Substitutions in a minibinder against Staphylococcus aureus ribosome-binding factor A

The starting design was a 76-residue minibinder that laid two helices against ribosome-binding factor A from Staphylococcus aureus. All structures and effects on binding described here were computational predictions, and none was measured.

Target sequence: MSSMRAERVGEQMKKELMDIINNKVKDPRVGFITITDVVLTNDLSQAKVFLTVLGNDKEVENTFKALDKAKGFIKSELGSRMRLRIMPELMYEYDQSIEYGNKIERMIQDLHKQDR

Starting binder: HKSYRQQLDEAAGEYRETLQKYLKNGKIYVAMRNDKKVSKEERAEKGKYENKLAMGVSSLMSEIQQLQRKIKAEDQ

Predicted complex (target, then binder):
């Protein structure tokens, strides 16, 4: 029950953050991002945001720098879209799963392997 | 009424198709950013399409993860 709320909040945050970062942050250093997952702590104090960036390593580096600089703006925009008593601390991590294509395909393969 | 495994198979197909489009158009979009012959309007249009694909990939990943959990719960 309590984990379902964290999951629903994470899914909403994923959608809102993707719009905010790609469309509302006006820093030219921000590359095009895709958020693959948002994982909140049980007390909703921290949110780990897994994302990938279209581009080379330099564009990835610049994107993370720009996200750090824009953290106040991003937090404010997210707060206006969500109804949270306390806004979680956002922690960004690069996710290689789309580049490799391995994570989701393994999940699918594992479920099919258990078919009888 | 579709089973979770049938829903998973459909979502997996959509995921693979959308991911391929995302990767293909992503390469094109990144190249357009460096091409001075491409207008701002062309970049914006391509970026909008890539954003739609990214949203689709993200949503399908979530759906597949949710279906995985539902299937595992049924198997218990």

Binder helix 1 ran along the target's C-terminal region. Its L8, A12 and Y15 rested on target L111, I108 and I104, while R5 and R16 formed salt bridges with target D115 and E105. Further along, Y22 and Y29 reached a patch around target F32, T34 and L54.

Binder helix 2 met the same patch through E50 and A54, and placed M55 against target M18. S58 hydrogen bonded to target K14 and the backbone of target I35, and S62 to target E11 and K14. M61, I64, Q65, Q68 and I71 followed a hydrophobic stretch from target I98 to L111. Each step was made from, and compared with, the current lead, initially this design. Residues belong to the binder unless marked as the target's.

Y15F/R16W/L19F seemed to hurt predicted binding. Y15 had leaned on target I104, R16 had paired with target E105, and L19 had only grazed target I98. The variant could not be placed reliably, so its new contacts were unknown. Losing the salt bridge was a plausible cost, but the three substitutions could not be judged separately.

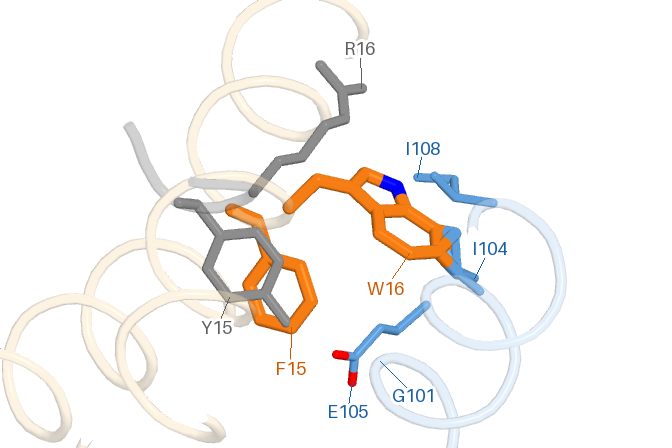
R16W and Y15F beside target G101, I104, E105 and I108, with old side chains in gray, new ones in orange and target residues in blue. Each close-up shows one of several predicted models, with close polar atoms joined by dashes; the text follows the consensus of the predictions, so the two can differ.

M55E was a predicted setback. The methionine had lain against target M18, and with glutamate the binder had no dependable pose. A carboxylate gains little from a nonpolar neighbor in return for the water it sheds, which may explain the result.

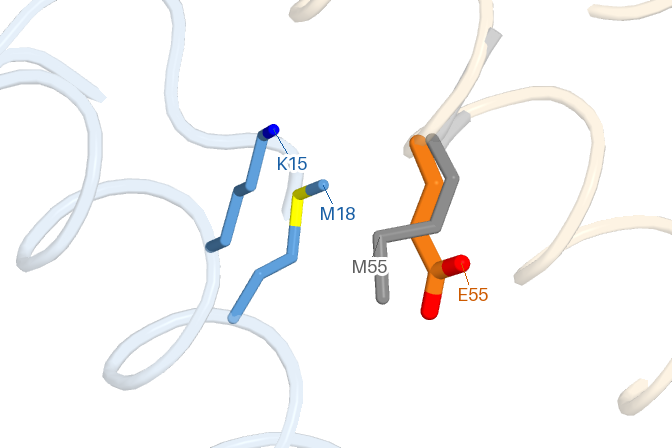
M55E laid onto the earlier design's pose, near target K15 and M18.

For A54H, the predicted outcome was a loss of affinity. The alanine's methyl group had fitted against target F32 and T34. The variant's placement was uncertain, but an imidazole ring probably needed more room than this close approach allowed.

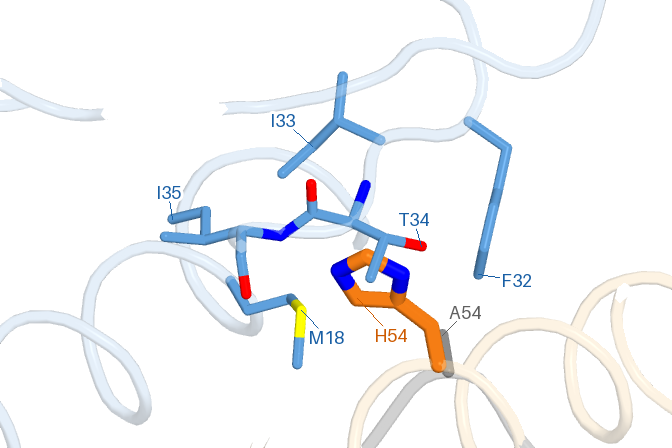
A54H laid onto the earlier design's pose, with target M18, F32, T34 and I35.

G26Y/A54V also appeared to weaken modelled binding. G26 had just brushed target L54, and A54 had sat on target F32 and T34. No trustworthy pose emerged. Crowding at position 54 would fit both this step and the histidine result, although the large tyrosine could equally have been responsible.

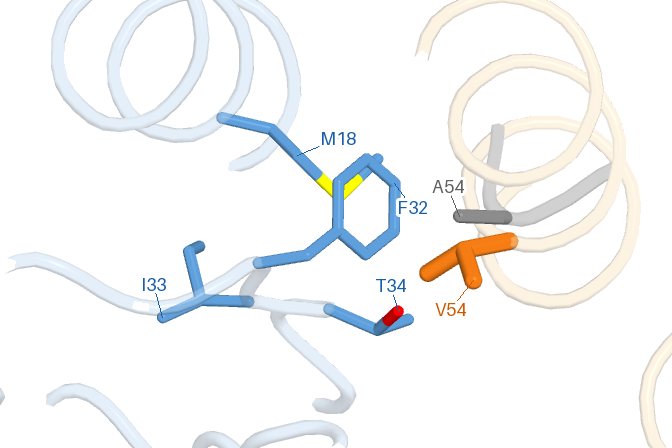
A54V laid onto the earlier design's pose, with target M18, F32, I33 and T34.

M61Y/D75N was computed to be a neutral change. M61 had touched target T36, I98 and I104, whereas the tyrosine lay against target K103 and I104, apparently trading one set of contacts for a comparable one. Position 75 only skimmed target Q114 with either side chain. Neither substitution was kept.

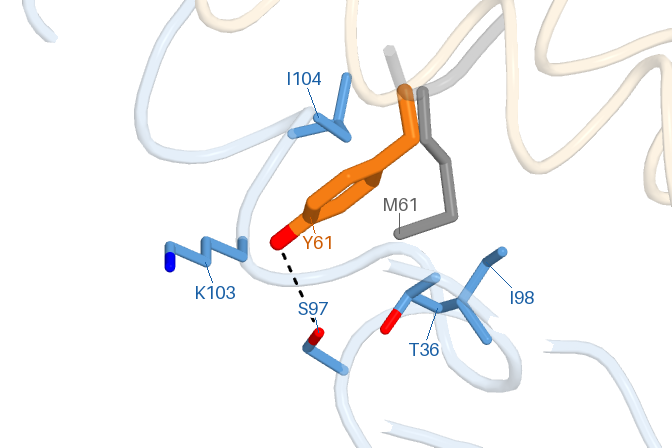
M61Y among target T36, S97, I98, K103 and I104.

The prediction for R69N/K72V was lower affinity. R69 had made only marginal contact with target E7, K72 had no stable partner, and the variant could not be positioned with confidence. Removing two positive charges might have reduced attraction to nearby acidic groups, but the contacts did not really explain the loss.

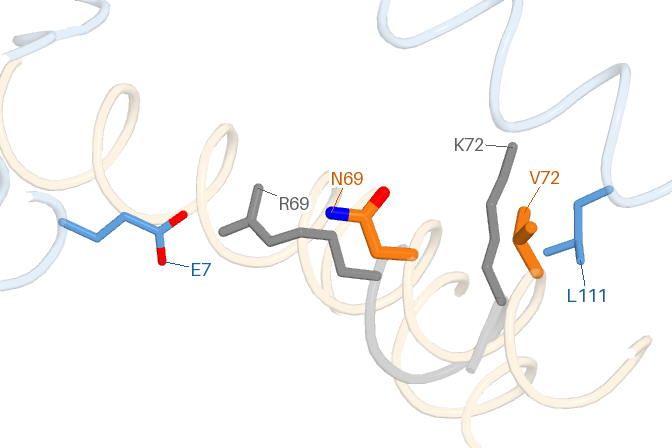
R69N and K72V, shown with target E7 and L111.

N34K seemed to help predicted binding and became the current lead. The asparagine, in helix 1, had no lasting contact, whereas the longer, positively charged lysine formed a salt bridge with target E59. Elsewhere, Y15 gained a hydrogen bond to target N102 and Q65 gained contact with target I104. The benefit probably came from adding a charge pair without giving up an existing interaction.

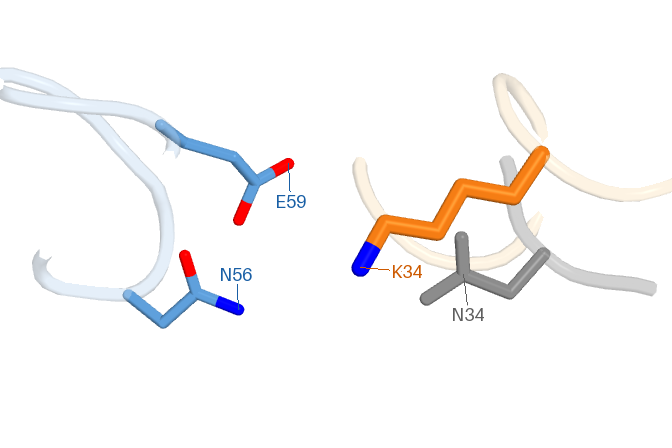
N34K near target N56 and E59.

S59Y, made on this new lead, was a setback in the prediction. The serine in helix 2 had no regular partner on the target, and the tyrosine variant lacked a reliable pose. The contacts offered no explanation, a reminder that an apparently idle position is not always free to change.

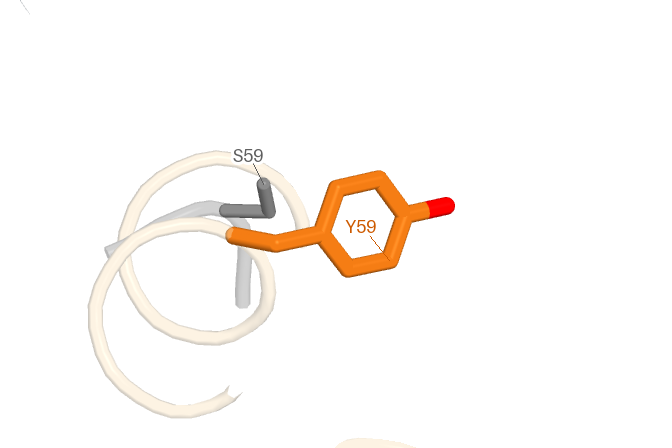
S59Y, with no target residue close enough to be drawn.

For E50M/Q68I, the predicted outcome was a gain of affinity, and both substitutions were carried forward. E50 had lain against target F32 and L54, and methionine kept only the phenylalanine contact. Q68 had touched target M107 and L111, while isoleucine met target M107 and I108. N51 picked up a hydrogen bond to target N23, but R5, L8 and D9 lost contacts with target D115, L111 and H112. Both substitutions replaced a polar side chain on a hydrophobic surface with a nonpolar one. That better match plausibly outweighed the losses, though neither substitution was tested alone.

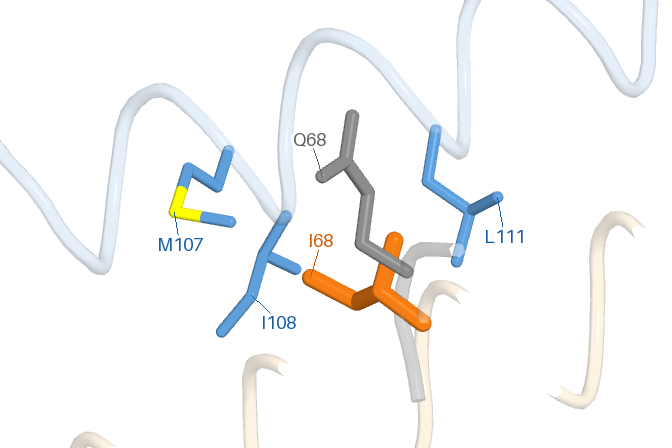
Q68I beside target M107, I108 and L111.

R33K/N51F/Q65K appeared to strengthen modelled binding, and all three entered the current lead. At position 33, lysine gave up the arginine's hydrogen bond to the backbone of target V30. At position 51, the hydrogen bond to target N23 gave way to an aromatic ring lying across target M18, D19 and N22. K65 retained the glutamine's contacts with target I104 and M107 and added a salt bridge to target D37, despite approaching the like charge of target K103. Lysine can suit such a mixed site because its methylene groups cover nonpolar surface while its tip reaches an acid. The ring and the salt bridge were both credible contributors, but their shares were unknown.

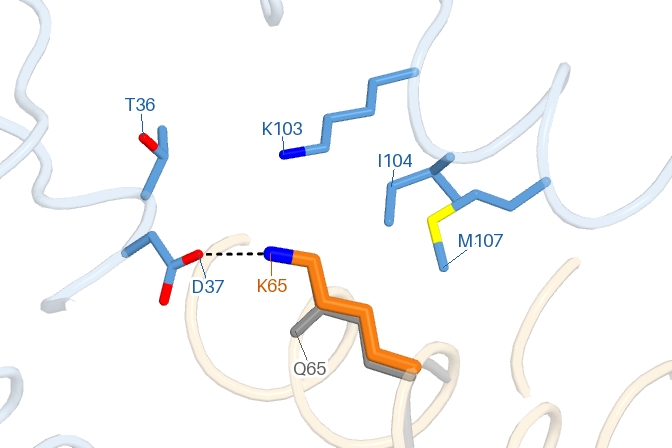
Q65K among target T36, D37, K103, I104 and M107.

G26A amounted to a neutral change in predicted binding and was not kept. Alanine rested on target L54, which glycine had scarcely reached. There was evidently room for a methyl group, but the extra contact seemed too small to matter.

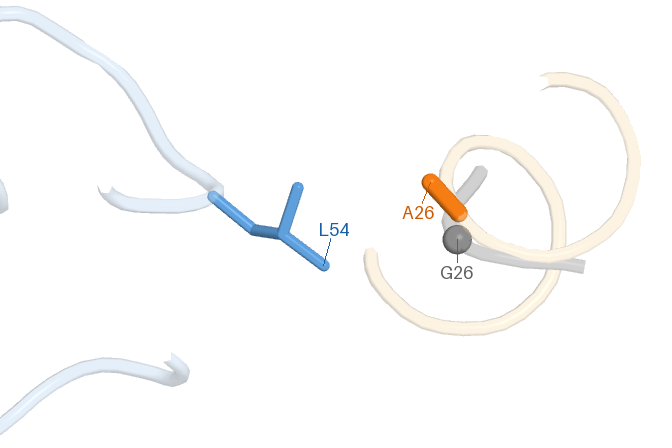
G26A next to target L54.

For D9Y, the prediction was no change in affinity. D9 had already lost its hydrogen bond to target H112 in an earlier step, and tyrosine found no consistent partner either. The current lead retained aspartate.

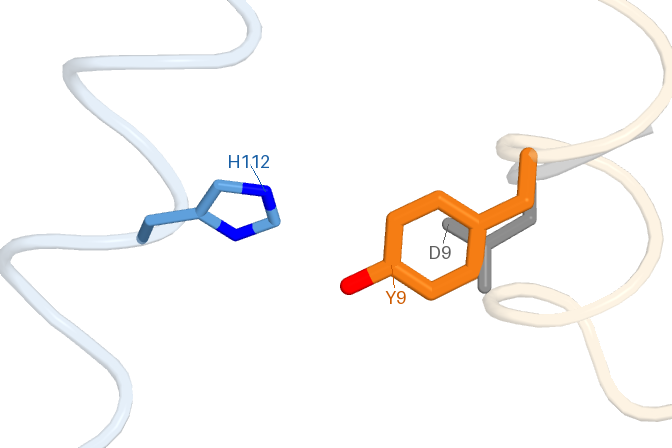
D9Y, shown with target H112.

L23F/S58A/M61Q seemed to hurt computed binding. Phenylalanine turned a faint contact with target I98 into packing against target I98 and E99. A58 kept the hydrogen bond from its own backbone to target K14 but, having no hydroxyl, lost the serine's side-chain bonds to that lysine and to the backbone of target I35. Q61 still touched target I104 and exchanged packing against target T36 for a hydrogen bond to its backbone. The missing hydroxyl was a reasonable suspect, although this step did not isolate it.

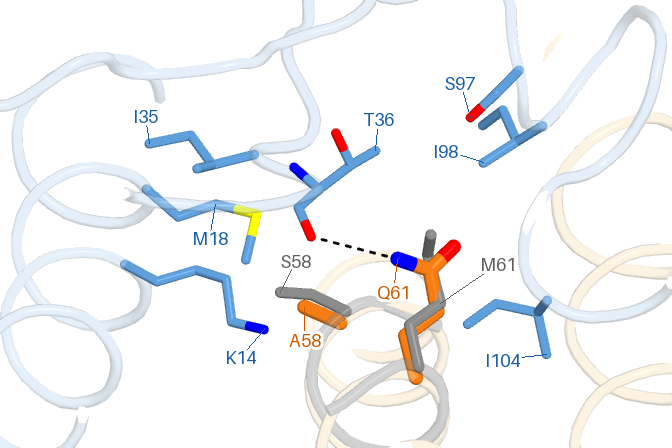
S58A and M61Q with target K14, I35, T36, I98 and I104.

S58L on its own was a large predicted setback. The serine's hydrogen bonds to target K14 and I35 disappeared, and leucine lay instead against target T36, S97 and I98. The disturbance spread, as Y22, F51 and M55 lost packing against target T34, D19 and K15, respectively. This suggested that a small polar residue here helped seat the whole binder, and that added hydrophobic contact could not replace it.

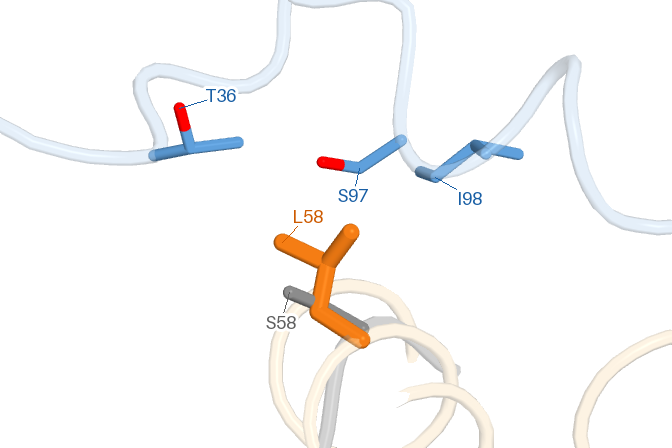
S58L with the old binder laid onto the new pose, near target S97, I98 and T36.

The predicted outcome of Y15V/R16H was a large loss of affinity. Valine still touched target I104, as tyrosine had, but histidine lost the arginine's salt bridge to target E105 and found nothing in its place. Y22 and I64 also lost contact with target I98 and I108. Histidine is shorter than arginine and mostly uncharged at neutral pH. Both steps that removed R16 fared poorly, but both also changed Y15, so the tyrosine might have mattered as well.

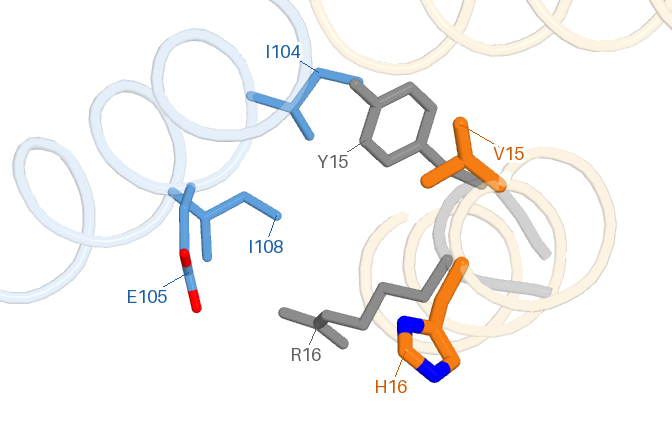
Y15V and R16H beside target I104, E105 and I108.

F51Y/S58V appeared to hurt predicted binding severely. Tyrosine kept the phenylalanine's contact with target M18 but not those with target D19 and N22. Valine touched target K14 without making any of the serine's hydrogen bonds. M55 and M61 lost contact with target K15 and T36, and S62 lost its hydrogen bond to target E11. Given S58L, the valine was the likelier cause, though a cost from the tyrosine could not be excluded.

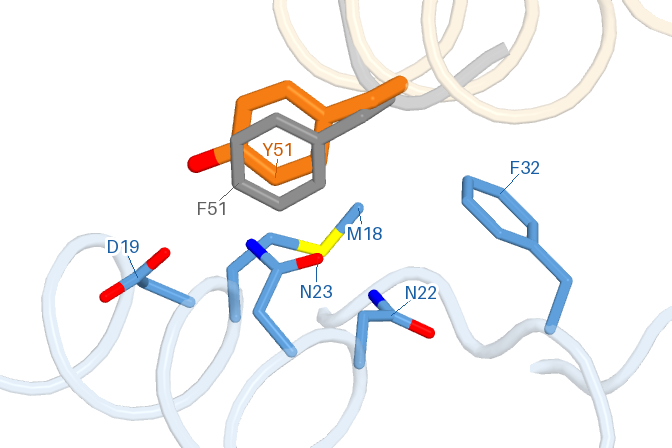
F51Y among target M18, D19, N22, N23 and F32.

L23Y/F51D/D75R was a computed setback. Y23 lay against target L54 and I98, where leucine had made little contact. R75 replaced a like-charge approach to target D115 with a salt bridge and also hydrogen bonded to target Q114. D51, however, traded the ring's packing against target M18, D19 and N22 for a hydrogen bond to target N23. Elsewhere, Y15 gained contact with target N102 and Y22 lost it with target I98. Replacing the ring with a negative charge near target D19 may have outweighed the gains, but the substitutions were not separated.

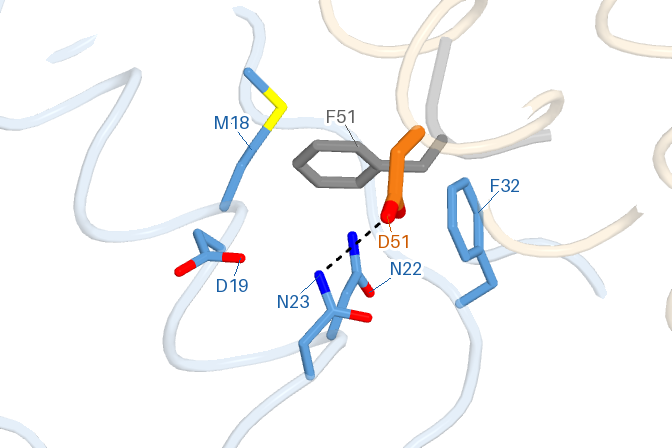
F51D among target M18, D19, N22, N23 and F32.

For S58T/M61V, a large drop in affinity was predicted. Threonine preserved its backbone hydrogen bond to target K14 and the bond to the backbone of target I35, but lost the side-chain bond to the lysine. Valine kept target I104 and touched target Y100 instead of T36. Y22 gained target F32 but lost target I98, and I68 lost target I108. Even one extra methyl group might have upset the serine's geometry, although the shorter, branched valine could have shared the blame.

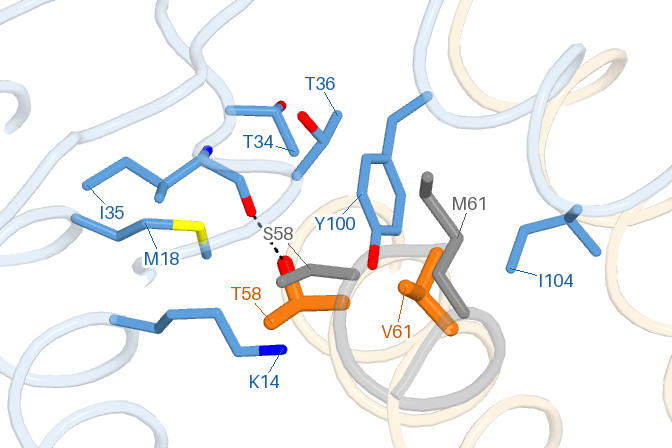
S58T and M61V with target K14, I35, T36, Y100 and I104.

The best design overall carried R33K/N34K/E50M/N51F/Q65K/Q68I. It was predicted to bind far better than the start, with a confidently modelled interface.

Final binder: HKSYRQQLDEAAGEYRETLQKYLKNGKIYVAMKKDKKVSKEERAEKGKYMFKLAMGVSSLMSEIKQLIRKIKAEDQ

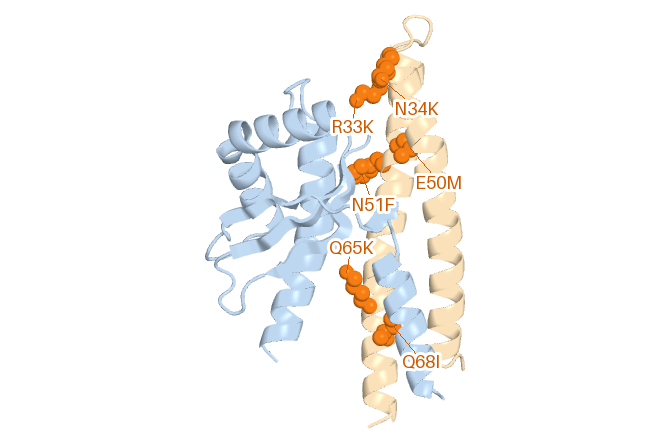
The whole final complex, with the target in pale blue, the binder in pale orange and side chains that differ from the start as orange spheres.

Taken together, the predictions favored small residues in the middle of helix 2: alanine at 54 against target F32 and T34, and above all serine at 58, bonded to target K14 and I35. Around them they favored nonpolar side chains, with M50 on target F32, F51 and M55 on target M18, M61 (or perhaps tyrosine) on target I104, and I68 on target M107, I108 and L111. On helix 1, the best design retained Y15 against target I104, and Y22 and Y29 on the patch around target F32 and T34.

The favored designs also offered long, positive side chains to the target's acids, with R16 reaching target E105 and K65 reaching target D37. Lysine at 34 was favored too, although its salt bridge to target E59 was not among the final contacts. Several of these preferences rested on grouped substitutions. The predictions argued against bulk at 54 or 59, acidic residues at 51 or 55, replacing the Y15/R16 or R69/K72 pairs, and every replacement tried for S58.